# A helical minibinder for octaprenyl diphosphate synthase

The surface this binder covers is a largely hydrophobic stretch of helices and adjoining loops on octaprenyl diphosphate synthase from Alphaproteobacteria. The binder has 65 residues, arranged in three helices. All structures and outcomes described here are computed predictions, and none comes from an experiment.

Target sequence: MMLKKVYDFSALETALTDISGELEETFDALLPVPDGGDAKVVEAMRYALFAGGKRLRPFLVRATADLFGVSRTSSLRAGAALECIHTYSLVHDDLPAMDDDDLRRGKPTVHKAFDEATAILAGDALLTFAFEILADESTHADPRVRAALVSLIARASGHHAWSVGRCWIWMRKTKPLASKKSSVFSR

Starting binder: SVEEQIAEKLEEARKQERDIFIVVNFALKVHRILEKLLEETGDEELVKEKYAFVLELLKEEKKNQ

The predicted pose of the binder on its target:
Amino acid sequence: MMLKKVYDFSALETALTDISGELEETFDALLPVPDGGDAKVVEAMRYALFAGGKRLRPFLVRATADLFGVSRTSSLRAGAALECIHTYSLVHDDLPAMDDDDLRRGKPTVHKAFDEATAILAGDALLTFAFEILADESTHADPRVRAALVSLIARASGHHAWSVGRCWIWMRKTKPLASKKSSVFSR
Amino acid sequence: SVEEQIAEKLEEARKQERDIFIVVNFALKVHRILEKLLEETGDEELVKEKYAFVLELLKEEKKNQ
Repeated sequence: MMLKKVYDFSALETALTDISGELEETFDALLPVPDGGDAKVVEAMRYALFAGGKRLRPFLVRATADLFGVSRTSSLRAGAALECIHTYSLVHDDLPAMDDDDLRRGKPTVHKAFDEATAILAGDALLTFAFEILADESTHADPRVRAALVSLIARASGHHAWSVGRCWIWMRKTKPLASKKSSVFSR
Repeated sequence: SVEEQIAEKLEEARKQERDIFIVVNFALKVHRILEKLLEETGDEELVKEKYAFVLELLKEEKKNQ
């Protein structure tokens, strides 16, 4: 039985730390700190992206890339797009209408750090941004490959799979609006 | 087993010629397998073990090129 192997968690933790740093550099380049004007949505997007996390999807993309001769740039951009979608789902999941969470990883959720409207818009922008990244020539030179990536990721994130499953979970967790009434009002 | 499922997805990927698409497709399939394992077991340490397995599998396949 080949399954009795003792796994090297040190190597995994090193790889996860490395991809986290690479992603933060990638996001700094793709979504820089705004330098003027009303940039609240960009600030919220960055707050959510830089809040940390295990970066498991980017890790899988990056760890596989070397085996298939995929460039560092292509794999980091694809990983960044996946991370944007993951992050959008968490931002929306935390909203009062969804899981109604005030904290994520010990930090205020986006709607607590900003407001609900900004959190909604930031999640929308993160999802849109993921596809902007995938469609860009820097992700891959061949537009047919870029279109295939967009289709693959949209199907994995849309009504065919993940969003439908997540919708059912949220519907079961969502409090009835009437349950938010204060007992003070009933007196 | 989860290891057998992941190995099968890697073999499928090696038969294709679309480089970044193959990498992303494999990553998404492995992530789904491990996410389902977490849902079924609630065992984060077990799932971490499987991610370590994936890293080791990929390193071994690289050595054999």

The binder's second helix lies against target Leu60, Val61, Thr64, Leu149 and Leu152. Its third runs from target Tyr7 and Phe9 toward Leu67, while its first meets target Phe68. Every edit is to the binder, and each variant is compared with the parent, meaning the best design so far.

## The first and third helices

Glu3Met replaces a first-helix glutamate that only grazes target Tyr7. Predicted binding is unchanged. The methionine finds no lasting partner, so this position probably lies too far out for a hydrophobic side chain to help.

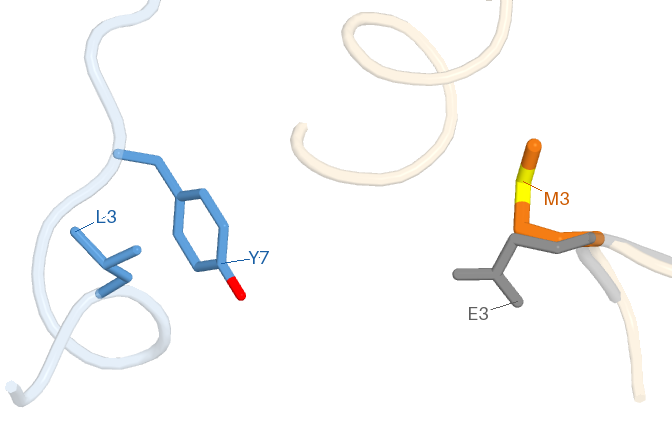
Glu3Met near target Leu3 and Tyr7, with the old side chain in gray, the new one in orange and target residues in blue. Here and below, any dashes link polar atoms that lie close in one sampled model; the text goes by what most predictions agree on, which may be fewer bonds.

In the third helix, Glu49Val alters a residue that rests against target Tyr7 and Phe9. Again, predicted binding is unchanged. Valine reaches both rings, suggesting that they need nonpolar contact from this position and have little use for its charge.

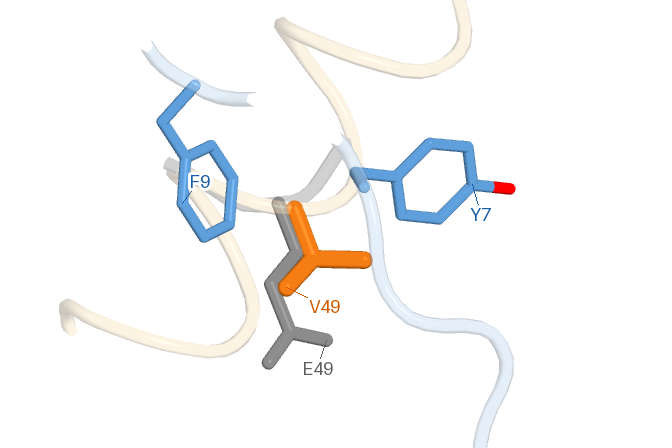
Glu49Val with target Tyr7 and Phe9.

Ala13Ile enlarges a first-helix residue touching target Phe68. The edit leaves predicted binding where it was. Isoleucine keeps the contact, but binder Ile22 and Val23 lose theirs with the same ring, so the added bulk may merely redistribute the packing.

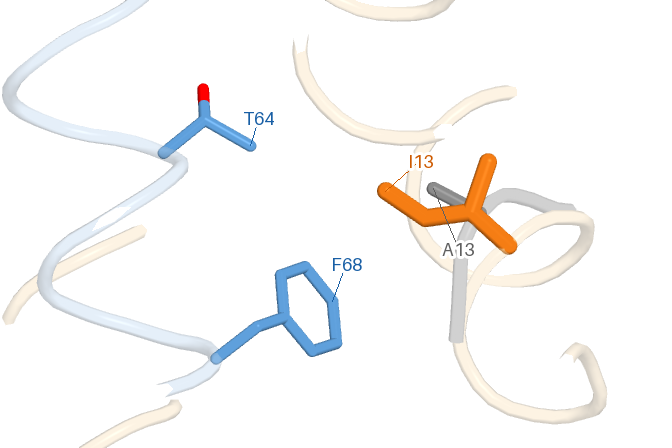
Ala13Ile with target Thr64 and Phe68.

Glu3Trp puts a large aromatic ring in place of the glutamate at the fringe of target Tyr7. There is no change in predicted binding. Like methionine, tryptophan makes no consistent contact with the target.

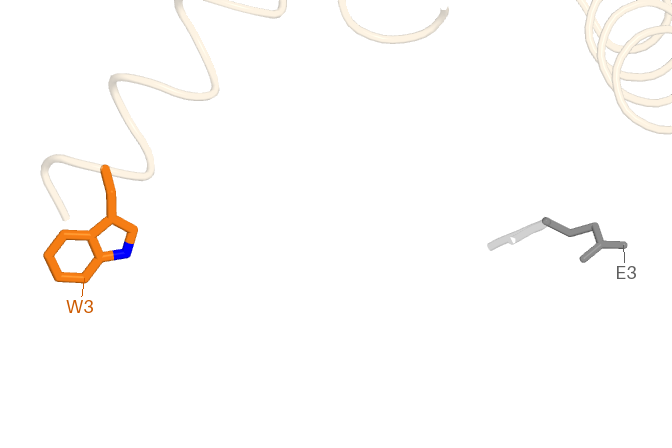
Glu3Trp, with the old binder laid onto the new pose and no target residue close enough to be drawn.

Tyr51Arg changes a third-helix residue nestled among target Leu12, Leu56, Phe59 and Leu60. Predicted binding is reduced. Arginine retains Leu12 and Leu56 but loses Phe59 and Leu60. A flexible, charged side chain is probably a poor substitute for a broad ring in this hydrophobic hollow.

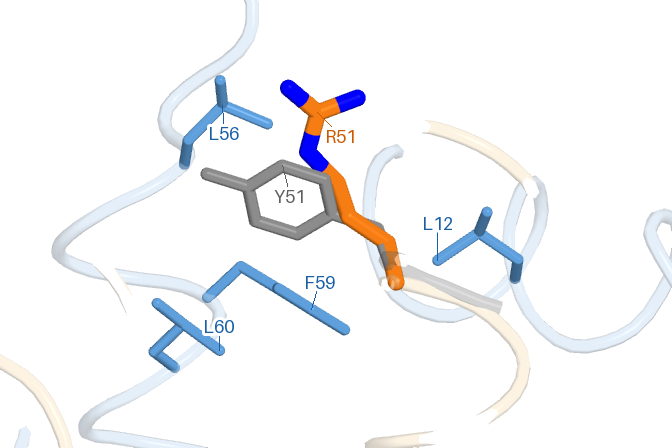
Tyr51Arg among target Leu12, Leu56, Phe59 and Leu60.

Farther along that helix, Glu56Gln removes the charge from a residue that touches target Tyr7 and hydrogen-bonds to the backbone of target Asp8. Predicted binding holds steady. Glutamine loses the hydrogen bond and only brushes Tyr7, so neither interaction appears essential in this parent.

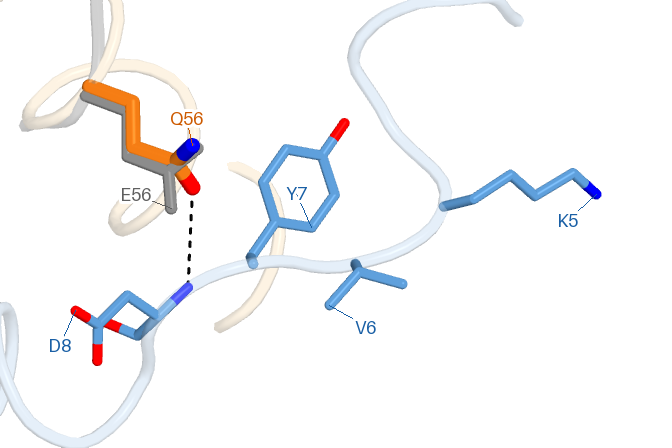
Glu56Gln beside target Lys5, Val6, Tyr7 and Asp8.

## The second helix and its surroundings

Val23Phe enlarges a second-helix residue enclosed by target Val61, Thr64, Ala65, Phe68 and Val70. Predicted binding is greatly reduced. The ring loses Val61, and binder Ile20 and Ile22 lose contact with target Leu149 and Phe68, respectively. The pocket seems too tight for phenylalanine, which would force the helix to shift.

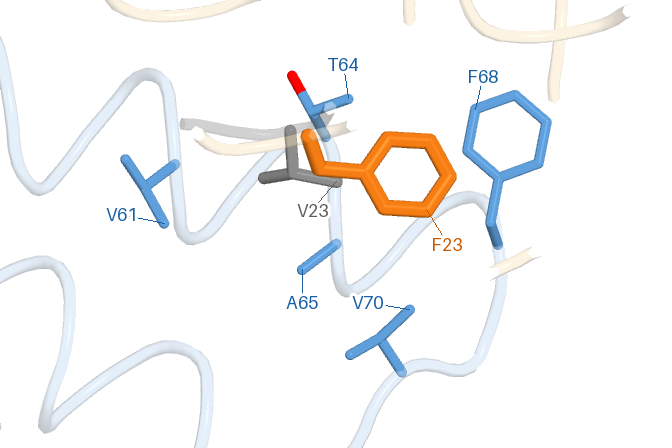
Val23Phe among target Val61, Thr64, Ala65, Phe68 and Val70.

On the neighboring third helix, Lys48Glu reverses the charge of a residue that lies against target Phe9 and forms a salt bridge with target Glu13. Predicted binding is unchanged. The bridge disappears while the Phe9 contact survives, suggesting that the charge pair contributes little here.

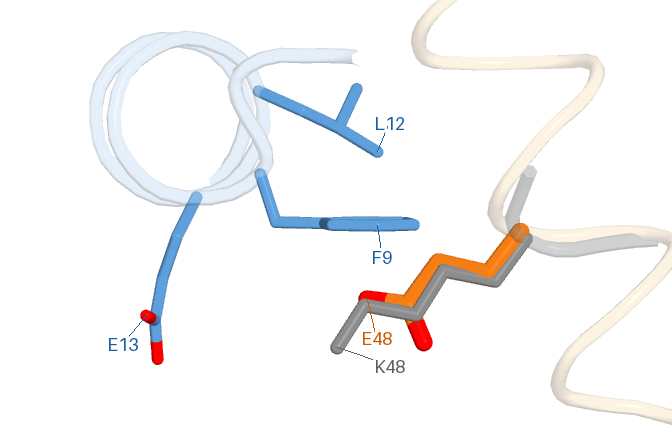
Lys48Glu with target Phe9, Leu12 and Glu13.

Asn25Val makes a second-helix residue beside target Leu152 hydrophobic. This has no evident effect on predicted binding. Valine touches the same leucine and gains no other partner, so extra hydrophobicity seems to offer little at this spot.

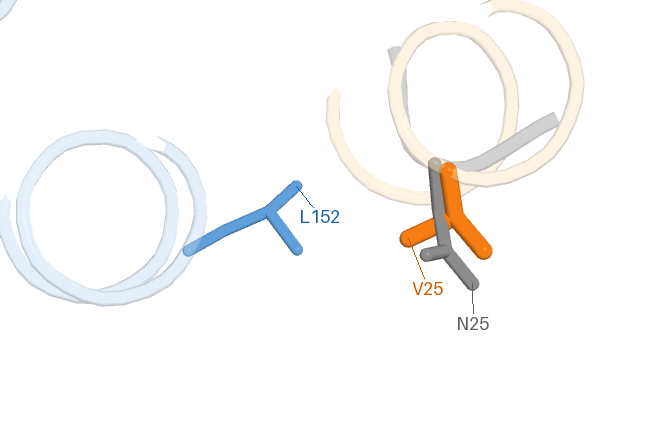
Asn25Val beside target Leu152.

Asp19Ile alters the loop just before the second helix, where aspartate lightly touches target Phe68, Val70 and His140. Predicted binding is sharply reduced. Isoleucine settles against Phe68 and Val70, but binder Ile22 loses Phe68 and binder His31 loses its hydrogen bond to target Arg57. Aspartate often caps the start of a helix, and losing such a cap could outweigh the new packing.

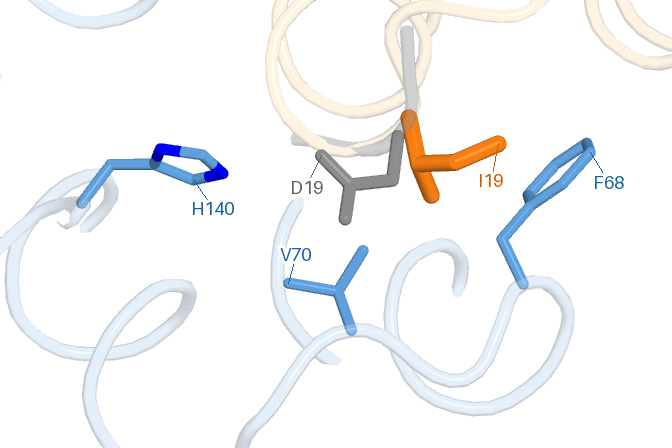
Asp19Ile near target Phe68, Val70 and His140.

Asn25Asp gives the asparagine next to target Leu152 a negative charge without much change in shape. Predicted binding is improved, and this variant becomes the parent. The Leu152 contact persists. Elsewhere, binder Leu10 gains contact with target Leu67 and binder Arg18 hydrogen-bonds to that residue's backbone, while binder Lys62 lets go of it. Because asparagine, valine and aspartate all touch Leu152, the benefit is probably indirect, perhaps a subtle change in how the binder sits.

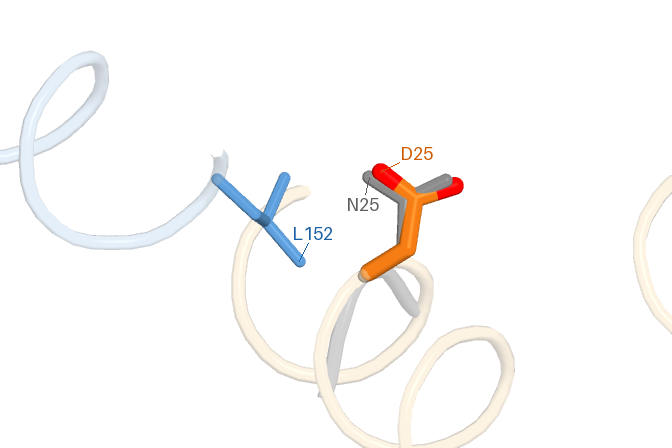
Asn25Asp beside target Leu152.

Late in the second helix, Leu38Tyr replaces a leucine that has no stable contact with the target. Predicted binding is reduced relative to the new parent. Tyrosine finds no partner either, and the hydrogen bond from binder Arg18 is lost. The interface offers no clear explanation, although the larger ring may disturb the binder's own packing.

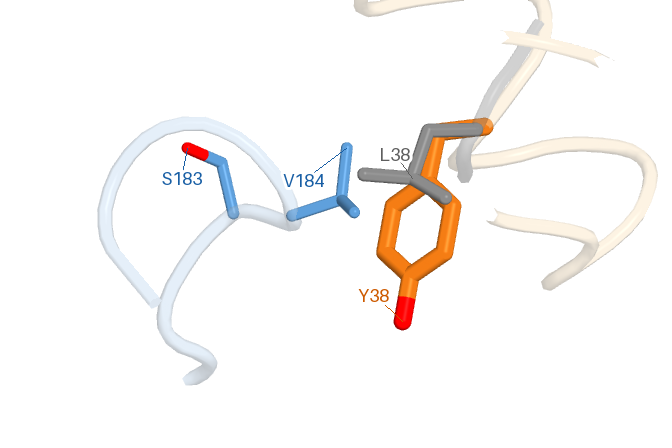
Leu38Tyr near target Ser183 and Val184.

## The flanks of the interface

Phe53Leu removes a third-helix ring that lies against target Tyr7. The result is reduced predicted binding. Leucine still reaches Tyr7, but binder Leu10 loses target Leu67 and Phe68, and the Arg18 hydrogen bond goes too. The ring may both suit the tyrosine better and help hold the binder's helices in register.

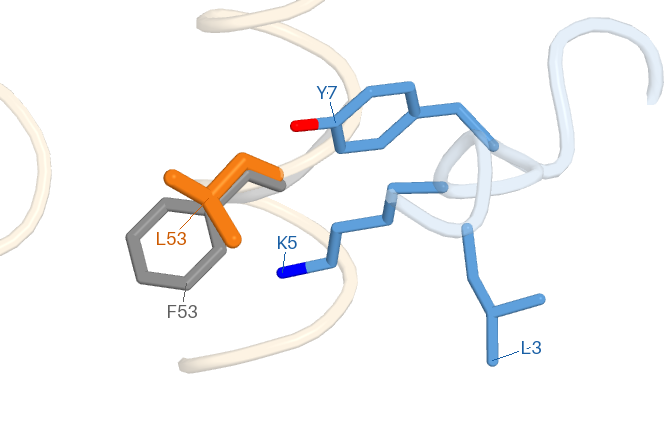
Phe53Leu with target Leu3, Lys5 and Tyr7.

On the other flank, Phe21Ala strips a second-helix ring that covers target Ala148 and Leu152. Predicted binding is reduced. Alanine scarcely reaches this patch, and binder Leu28 also loses Leu152. The likely cost is hydrophobic surface left uncovered.

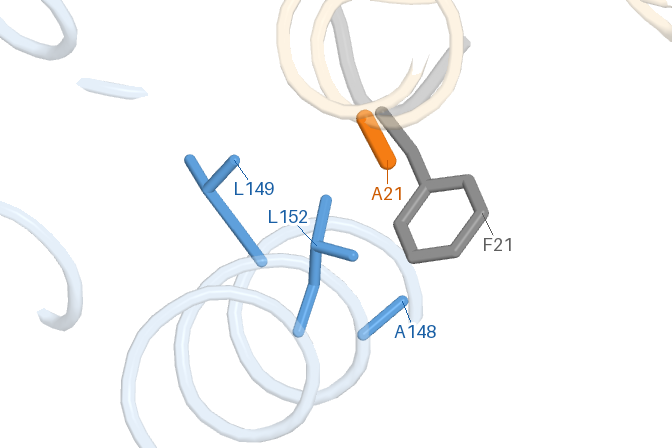
Phe21Ala with target Ala148, Leu149 and Leu152.

Glu56Leu replaces the third-helix glutamate that, in this parent too, hydrogen-bonds to the backbone of target Asp8. Here predicted binding is reduced. Leucine lies against target Tyr7 but cannot make the bond, and the Arg18 hydrogen bond also disappears. Since glutamine lost the Asp8 bond harmlessly, polarity may matter more than that particular bond, though the two variants have different parents.

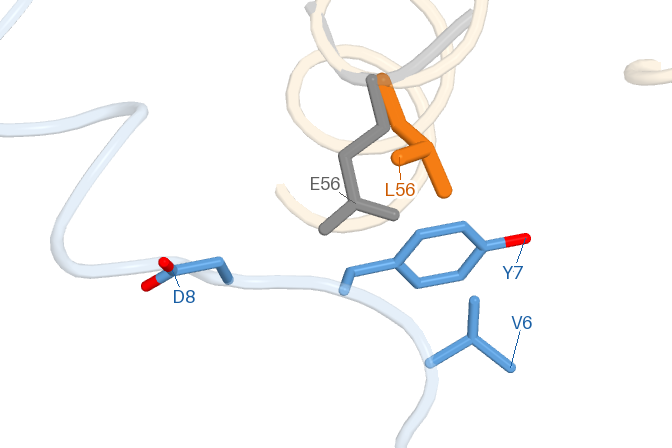
Glu56Leu beside target Val6, Tyr7 and Asp8.

Lys48Thr shortens the third-helix side chain that touches target Phe9 and pairs with target Glu13. Predicted binding is reduced. Threonine keeps Phe9, loses the salt bridge, and touches target Val184 while hydrogen-bonding to its backbone. Target Phe185 also meets the binder, but the Leu10 and Arg18 contacts with target Leu67 vanish. Glutamate gave up the bridge without penalty in the earlier parent, so the cause may instead be threonine's short, branched shape, which is less suited to a helix.

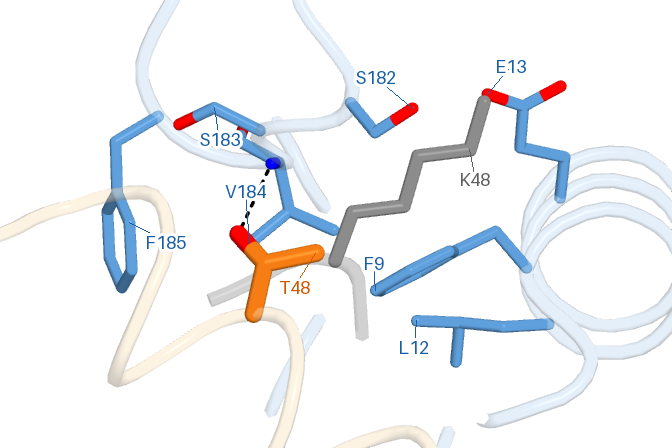
Lys48Thr with target Phe9, Glu13, Val184 and Phe185.

## Around target Leu67 and Phe68

Val23Phe is now made in the parent carrying Asp25, where valine still occupies the pocket of target Val61, Thr64, Ala65, Phe68 and Val70. Predicted binding is again greatly reduced. The ring loses both Val61 and Ala65, and binder Leu10 and Ala13 lose target Leu67 and Phe68, respectively. The same result in both parents strengthens the case that the pocket limits side-chain size.

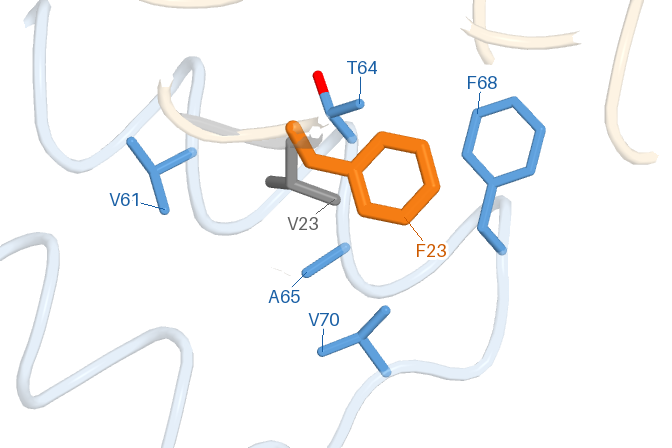
Val23Phe with target Val61, Thr64, Ala65, Phe68 and Val70.

Arg18Pro changes the loop between the first two helices, where arginine touches target Phe68 and hydrogen-bonds to the backbone of target Leu67. Predicted binding is improved, and the edit is kept. Proline gives up the hydrogen bond but stays against Phe68, while distant binder Glu56 gains a salt bridge with target Lys5. Proline may stiffen the loop in a shape that suits the target. The result also cautions against blaming earlier reductions on the lost Arg18 bond alone.

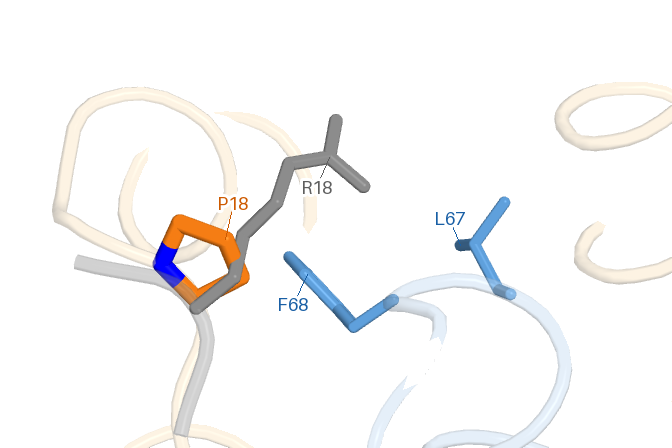
Arg18Pro with target Leu67 and Phe68.

## The complete interface

The best design is Arg18Pro + Asn25Asp, and its predicted binding is greatly improved over the start, with a confidently modelled interface.

Final binder: SVEEQIAEKLEEARKQEPDIFIVVDFALKVHRILEKLLEETGDEELVKEKYAFVLELLKEEKKNQ

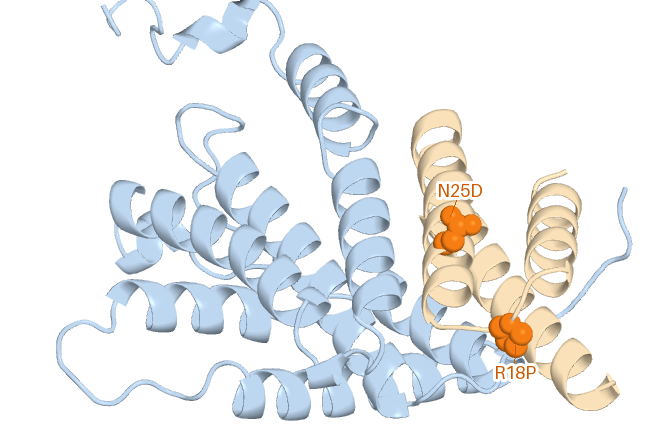
The final complex, with the target in pale blue, the binder in pale orange and side chains that differ from the start as orange spheres.

The predictions favor a hydrophobic center with closely matched side chains. Binder position 23 needs a compact residue such as valine in the pocket by target Val61 and Ala65. Aromatic rings are preferred at binder position 21, over target Ala148 and Leu152; at 51, against target Phe59 and Leu60; and at 53, beside target Tyr7. Binder Ile20, Val24, Ala27, Leu28 and Leu55 complete the modelled hydrophobic face, and His31 hydrogen-bonds to target Arg57, though none of these is tested by an edit.

Around that center, the predictions favor binder Pro18 against target Phe68, aspartate at 19 and 25, leucine at 38, a long side chain at 48 and a polar one at 56. Binder positions 3, 13 and 49 tolerate the hydrophobic replacements tried but gain nothing from them. The changes to avoid are crowding position 23, placing isoleucine in the loop at 19, and trading the interface rings for smaller or charged side chains.